A phenylalanine on a β-strand is the landmark of this site on a galectin from Caenorhabditis nigoni, where it lies between a tyrosine and a leucine. The binder was a 75-residue minibinder. All structures and effects described here came from computation, and none was confirmed by experiment.

Target sequence: MSPWTFYAPFKSGGMTVNIEHEGPFKIIKVDGEVILKKNCGEDKFAGEDLFKKNKLNFRIVTTGTQKYGYFLKYHVNDMPLADYVKNHHVHYPTWEIVETHTRVCFDKNENEIYIDGCRLENDVKREFTDEGCTITFPVAGGEGEIKVQGSGDPNIGLQYLFFLDGIKRMPSCD

Starting binder: MKKTIKKISDDIIIESSSDEIPELYIKSISGKILKKVQLPSDFFITEAEQVDEKTVFVRLVNADLDFFQANLKLD

Structure prediction before any mutation:
């Protein structure tokens, strides 16, 4: 399992993007799938690699060499990866249930729940009150609950809380 | 000030340090420095594997989600 994953804004749950080398080849994988395999020899390993996956535009800048080591800078939709990840969490609050390796993602725009990248279509109950919305759904063998409510701070607006079997879970910060 | 130490084979450990200058060390179990790499910032070890007798593969990440990867040759 990759030590980190970033999430696509359209609710894929996340993608692992890796650059590997094998002999003279530079290999780019997304979630284990080879997207590009290039014969770079020793001279052409550094540079930019561009590809599109899940409607995201990737630009990966490599500096250095296979022989002495290389640095990778990832960009998604013309943002450095760290900025893209931060911006993603603004639009798609995400929680990780560590004990079952389950990711819960909420799409603020469409009011939809994604579990491990798959939209949950059944057994979703939505209750609307004066204070907000409570969404109840099955996840990880238990009962998940997302509460959408006012934060009490007009600069923040709405807050999004996740509970699993009544226990609040902290958002993913990856 | 954070150090990460990981044993990657019977005879080899890998250690990262961020004291004065960010550095990556590959050492023998006895403490002999087999390889030293100076880094441009603090990096954390995410993967390390001895590929053969004289080669260690490393993958590191920093807080900006930049990566460093290398097949480091030992002396």
């Amino acid at each position: 399992m990759s030590p980190w994953t970033f999430y696509a804004p359209f609710k894929s749950g996340g993608m692992t993007v890796n650059i590997e080398h094998e002999g003279p080849f530079k290999i780019i994988k997304v979630d284990g799938e080879v997207i590009l395999k290039k014969n770079c020899g020793e001279d052409k390993f550094a540079g930019e690699d561009l590809f599109k996956k899940n409607k995201l535009n990737f630009r990966i800048v490599t500096t250095g060499t296979q022989k002495y080591g290389y640095f990778l800078k990832y960009h998604v939709n013309d943002m450095p990866l760290a900025d893209y990840v931060k911006n993603h969490h603004v639009h798609y609050p995400t929680w990780e249930i560590v004990e079952t390796h389950t990711r819960v993602c909420f799409d603020k725009n469409e009011n939809e729940i994604y579990i491990d990248g798959c939209r949950l279509e059944n057994d979703v109950k939505r209750e609307f009150t004066d204070e907000g919305c409570t969404i109840t759904f099955p996840v990880a063998g238990g009962e998940g609950e997302i509460k959408v409510q006012g934060s009490g701070d007009p600069n923040i607006g709405l807050q999004y809380l996740f509970f699993l079997d009544g226990i609040k879970r902290m958002p993913s910060c990856d | 000030m954070k150090k990460t130490i990981k044993k990657i084979s019977d005879d080899i450990i890998i250690e990262s340090s961020s004291d004065e200058i960010p550095e990556l060390y590959i050492k023998s179990i006895s403490g002999k420095i087999l390889k030293k790499v100076q880094l441009p910032s603090d990096f954390f070890i995410t993967e390390a594997e001895q590929v053969d007798e004289k080669t260690v593969f490393v993958r590191l990440v920093n807080a900006d989600l930049d990566f460093f990867q290398a097949n480091l040759k030992l002396d």

In the starting model, a binder strand paired with the target's through backbone hydrogen bonds, from binder F67 to target L72 and binder Q69 to target Y70. The binder's P40, F43 and F68 gathered around that phenylalanine, F71. Each variant was built on the working design, the best so far, and compared with it.

## Variant 1: D66G/F67Y/F68A

This triple mutation was predicted to be very harmful, leaving no reliable pose. Binder D66 had formed a salt bridge with target K73, F67 had rested against L72 and Y74, and F68 had covered G69 and F71. Removing a charge and a ring while adding a flexible glycine plausibly undermined the strand, though the effects could not be separated.

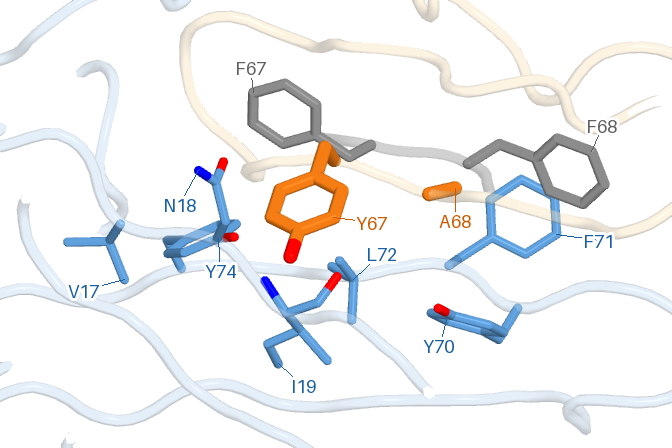
F67Y and F68A laid onto the earlier pose near target F71, L72 and Y74, with old side chains gray, new ones orange and target residues blue. Here and below, any dashes link polar atoms that lie close in one sampled model; a bond that most other predictions lack is treated as absent in the text.

## Variant 2: Q69V

Q69V was predicted to bind more tightly and became the working design. The pose shifted, and valine kept the backbone bond to target Y70 while adding contacts with W4 and L72. A compact, β-branched side chain favors strands and probably suited this hydrophobic patch better than glutamine.

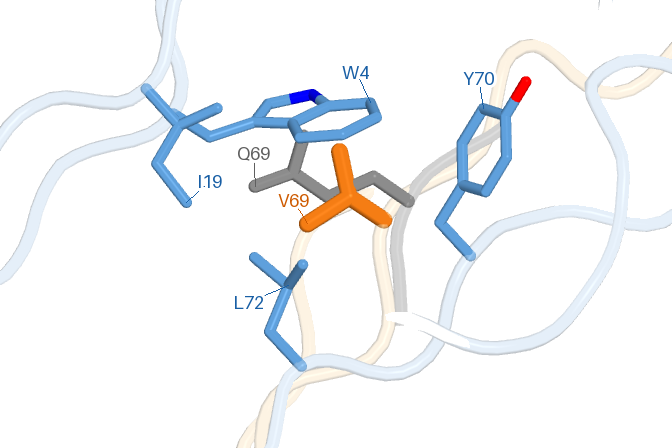
Q69V with target W4, Y70 and L72.

## Variant 3: L65Y/A70G

The prediction for L65Y/A70G was severely harmful, with no dependable placement of the binder. Its L65 had leaned on the target's helical L81 and A82, while A70 only grazed target Y68 and G69. Tyrosine may have been too bulky, or glycine may have loosened the strand.

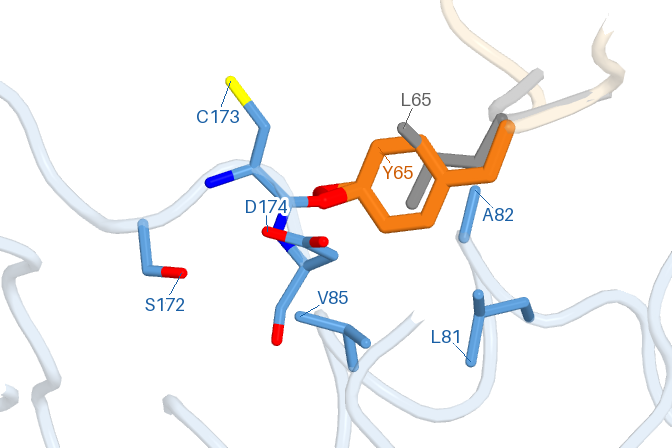
L65Y near target L81, A82 and V85.

## Variant 4: V69W

Tryptophan at binder position 69 was predicted to bind far more weakly. It retained the Y70 backbone bond and the L72 contact, but touched target M1 and H21 instead of W4, which binder F67 now contacted. The indole probably outgrew the space that valine had filled, and its new contacts did not compensate.

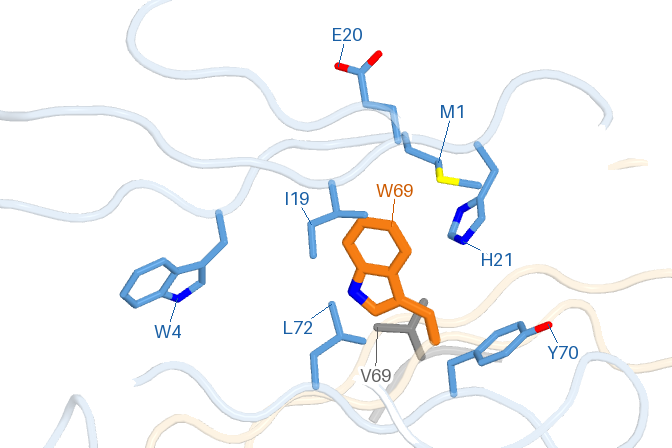
V69W among target M1, W4, H21 and L72.

## Variant 5: K36T/F67Q

This pair was predicted to be harmless but no improvement, and was not kept. Binder position 36 made no lasting target contact with either residue. Q67 preserved phenylalanine's backbone bond to target L72 and its packing against L72 and Y74, suggesting that a ring was dispensable there.

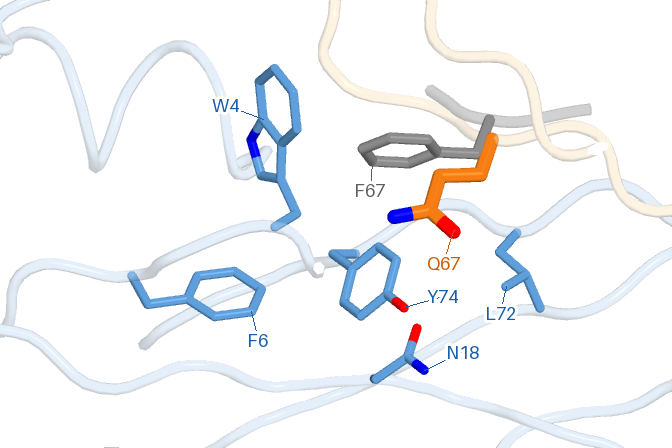
F67Q beside target L72 and Y74.

## Variant 6: F57L/F68S

F57L/F68S was predicted to bind much more weakly, and the model found no convincing complex. Binder F57 had lacked a steady target contact, whereas F68 had spanned target G69, Y70 and F71. Replacing that broad ring with a small polar serine was the likelier cause, although it was not tested alone.

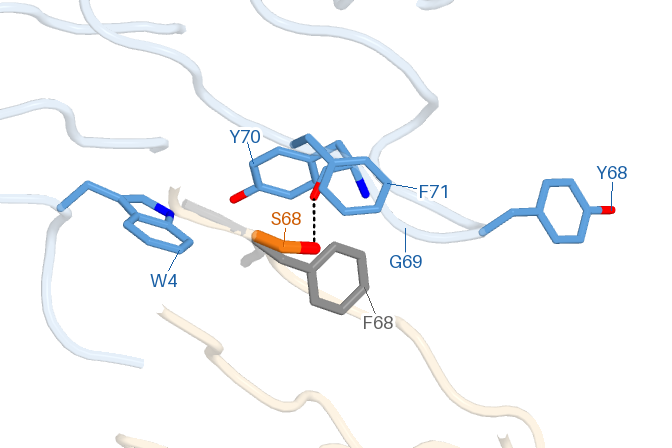
F68S opposite target G69, Y70 and F71.

## Variant 7: V69P

Proline at binder position 69 was predicted to be highly harmful, and no trustworthy pose emerged. Valine had packed against target W4 and L72 and hydrogen-bonded to the Y70 backbone. Proline lacks an amide hydrogen and distorts strands, so it probably broke the pairing.

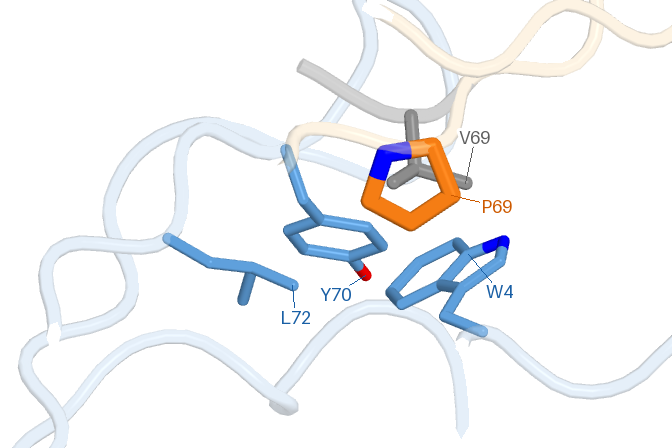
V69P laid onto the earlier pose, near target W4, Y70 and L72.

## Variant 8: K35R/F67Q/F68Y

Together these mutations were predicted to be helpful, and all three joined the working design. R35 hydrogen-bonded to the backbone of target K67, where lysine had made no steady contact. Q67 gave up packing against L72 but kept that backbone bond and the Y74 contact, and added a bond to the T5 backbone. The binder's Y68 still covered G69 and F71 and also bonded to the backbone of the target's Y68. The new hydrogen bonds plausibly explained the gain, but no single mutation could be credited.

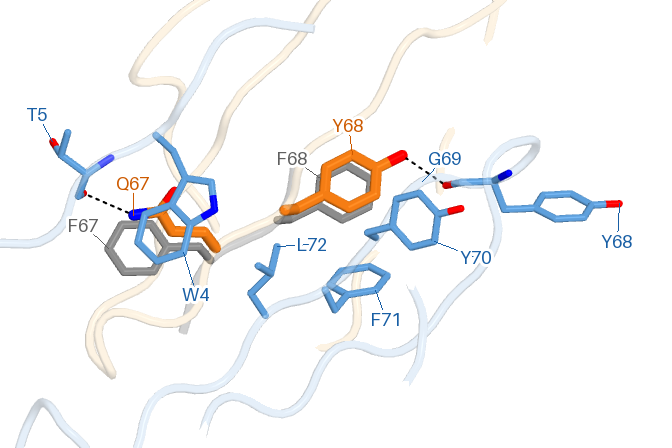
F67Q and F68Y with target T5, Y68, G69, F71 and L72.

## Variant 9: L60A/D64N

L60A/D64N was predicted to bind more tightly, so both mutations were carried forward. Binder position 60 had no steady target contact before or after, and loop residue 64 merely brushed target A82 in both forms. The contacts did not explain the improvement.

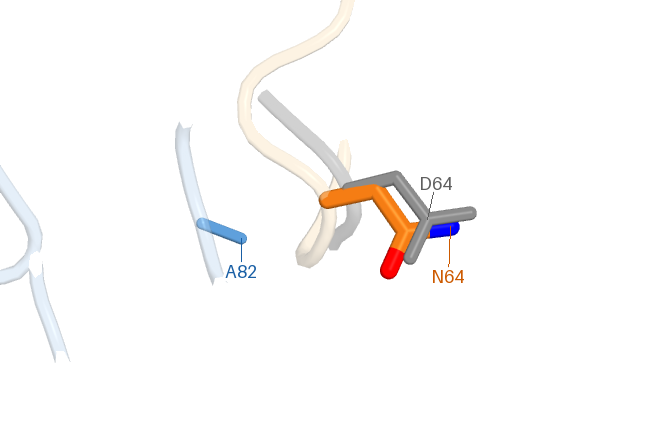
D64N near target A82.

## Variant 10: L39Y/Y68R

Much weaker binding was predicted for L39Y/Y68R, which had no credible pose. The binder's L39 and Y68 had both pressed against target F71. A bulkier loop residue could have crowded that cluster, while charged, flexible arginine was probably a poor substitute for tyrosine's ring.

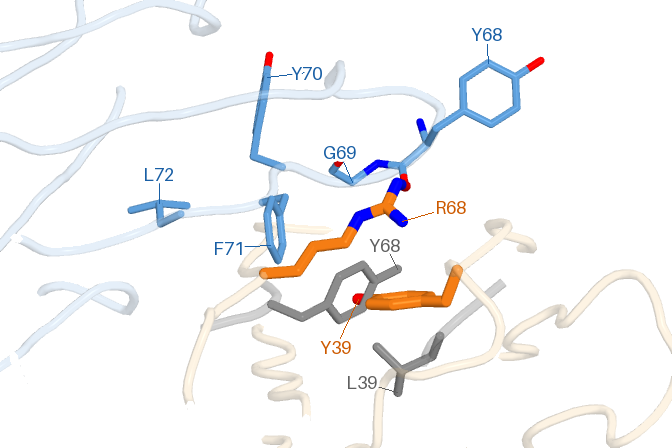
L39Y and Y68R around target G69 and F71.

## Variant 11: F43E/R59H

These two mutations were predicted to be harmful. Binder F43 had touched target F71, but glutamate made no steady contact. R59 had packed against target P3 and bonded to its backbone, while histidine bonded to the M1 backbone and touched S2 and P3. Either the lost hydrophobic cover or the rearranged N-terminal contacts could have been responsible.

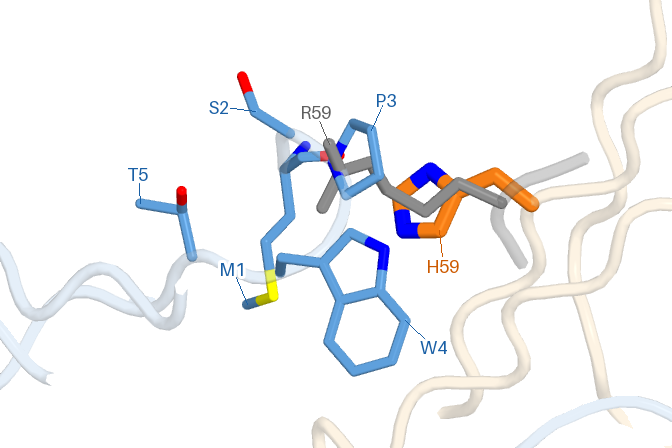
R59H beside target M1, S2 and P3.

## Variant 12: F57T/Y68F/V69L

This combination was predicted to bind more weakly. T57 lost the contact that binder F57 by then made with target P3. F68 kept its place on G69 and F71 but, lacking the hydroxyl, lost the bond to target Y68. L69 held W4 and the Y70 backbone but no longer touched L72. These losses apparently outweighed new packing between binder D66 and target K73.

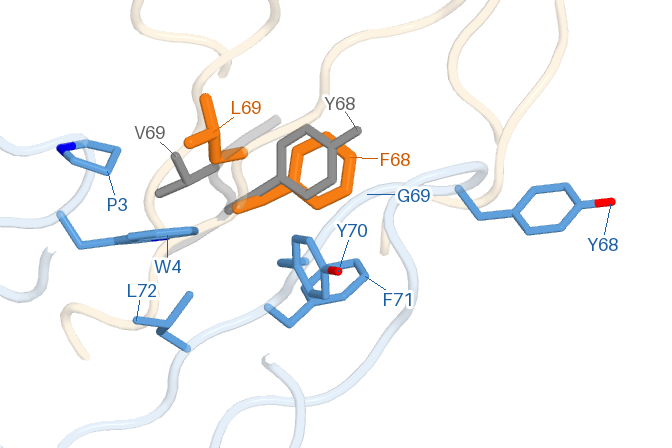
Y68F and V69L with target W4, Y68, F71 and L72.

## Variant 13: Y68I/V69L

Y68I/V69L was predicted to be strongly harmful. L69 kept all of valine's contacts, but I68 touched only target Y68, losing the hydrogen bond and the packing on G69 and F71. Binder L39 and P40 also left F71, while V37 gained contact with target Y68, and D66 with F71 and K73. This suggested that the ring at binder position 68 had helped organize the cluster around F71.

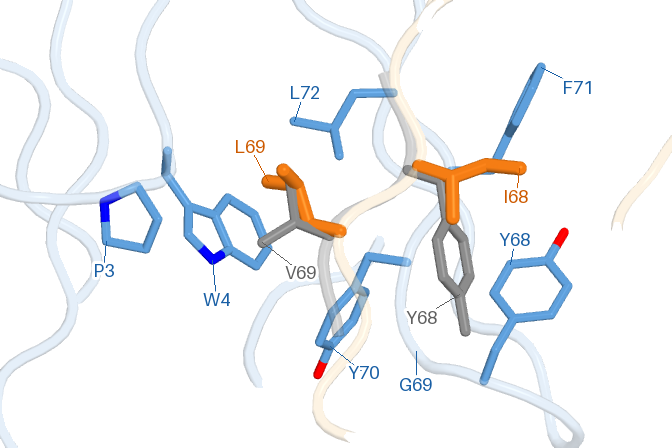
Y68I and V69L with target W4, Y68, F71 and L72.

## Variant 14: D66K/Q67N

The predicted effect of D66K/Q67N was very harmful, and the binder could not be placed reliably. Lysine put a positive charge where D66 had paired with target K73. Asparagine, one carbon shorter than glutamine, may have been unable to keep Q67's hydrogen bonds to target T5 and Y74.

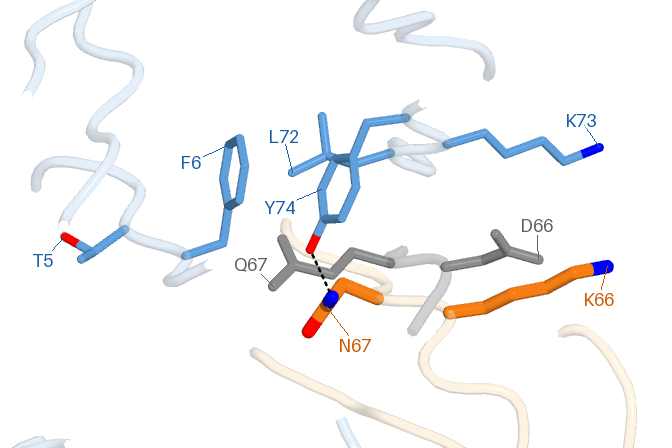
D66K and Q67N near target T5, K73 and Y74.

## Variant 15: D66E

D66E was predicted to bind more weakly despite preserving the charge. Glutamate lay against target K73 without forming the salt bridge, and binder F57 lost contact with target P3. The extra methylene probably misplaced the carboxylate.

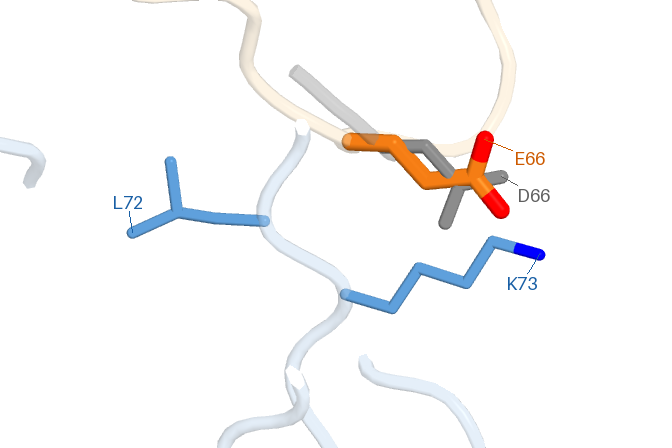
D66E beside target L72 and K73.

## Variant 16: S41G

This loop mutation was predicted to be harmful. Neither residue steadily touched the target, and binder F57 gained a contact with target M1, so the contacts offered no clear explanation. Glycine may have loosened the loop carrying L39, P40 and F43.

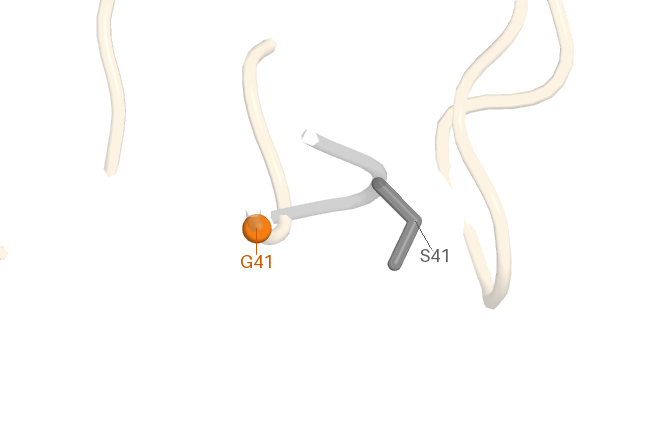
S41G, with no target residue close enough to be drawn.

## What the target wants

The best design was variant 9, which carried K35R/L60A/D64N/F67Q/F68Y/Q69V. It had a confidently modelled interface and was predicted to bind far more tightly than the starting binder.

Final binder: MKKTIKKISDDIIIESSSDEIPELYIKSISGKILRKVQLPSDFFITEAEQVDEKTVFVRAVNANLDQYVANLKLD

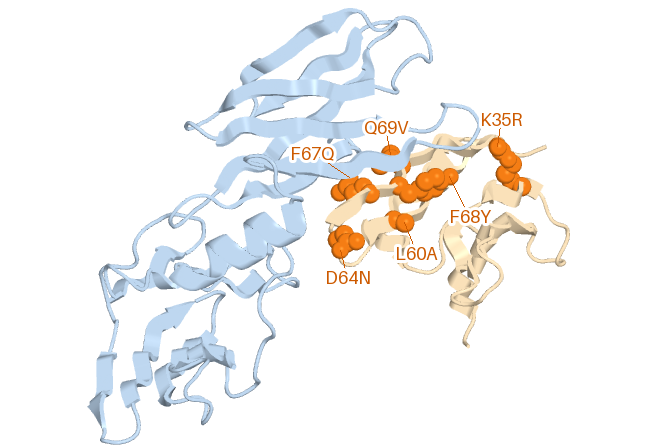
The final complex, with the target pale blue, the binder pale orange and the mutated side chains as orange spheres.

The predictions favored a binder strand paired through positions 67 and 69 with target L72 and Y70. Along it, they favored aspartate at 66 for target K73, an aromatic ring at 68 over G69 and F71, and compact valine at 69 against W4 and L72. Position 67 accepted phenylalanine or glutamine, and the best combination used the hydrogen-bonding R35, Q67 and Y68. Around the strand, the favored design kept hydrophobic L39, P40 and F43 on target F71, F57 and R59 on P3, and L65 on L81, A82 and C173.

Single mutations argued against tryptophan or proline at binder position 69, glutamate at 66 and glycine at 41. Every variant that removed the ring at 68 or put glycine or lysine at 66 was also predicted to bind far more weakly, although each carried other mutations too.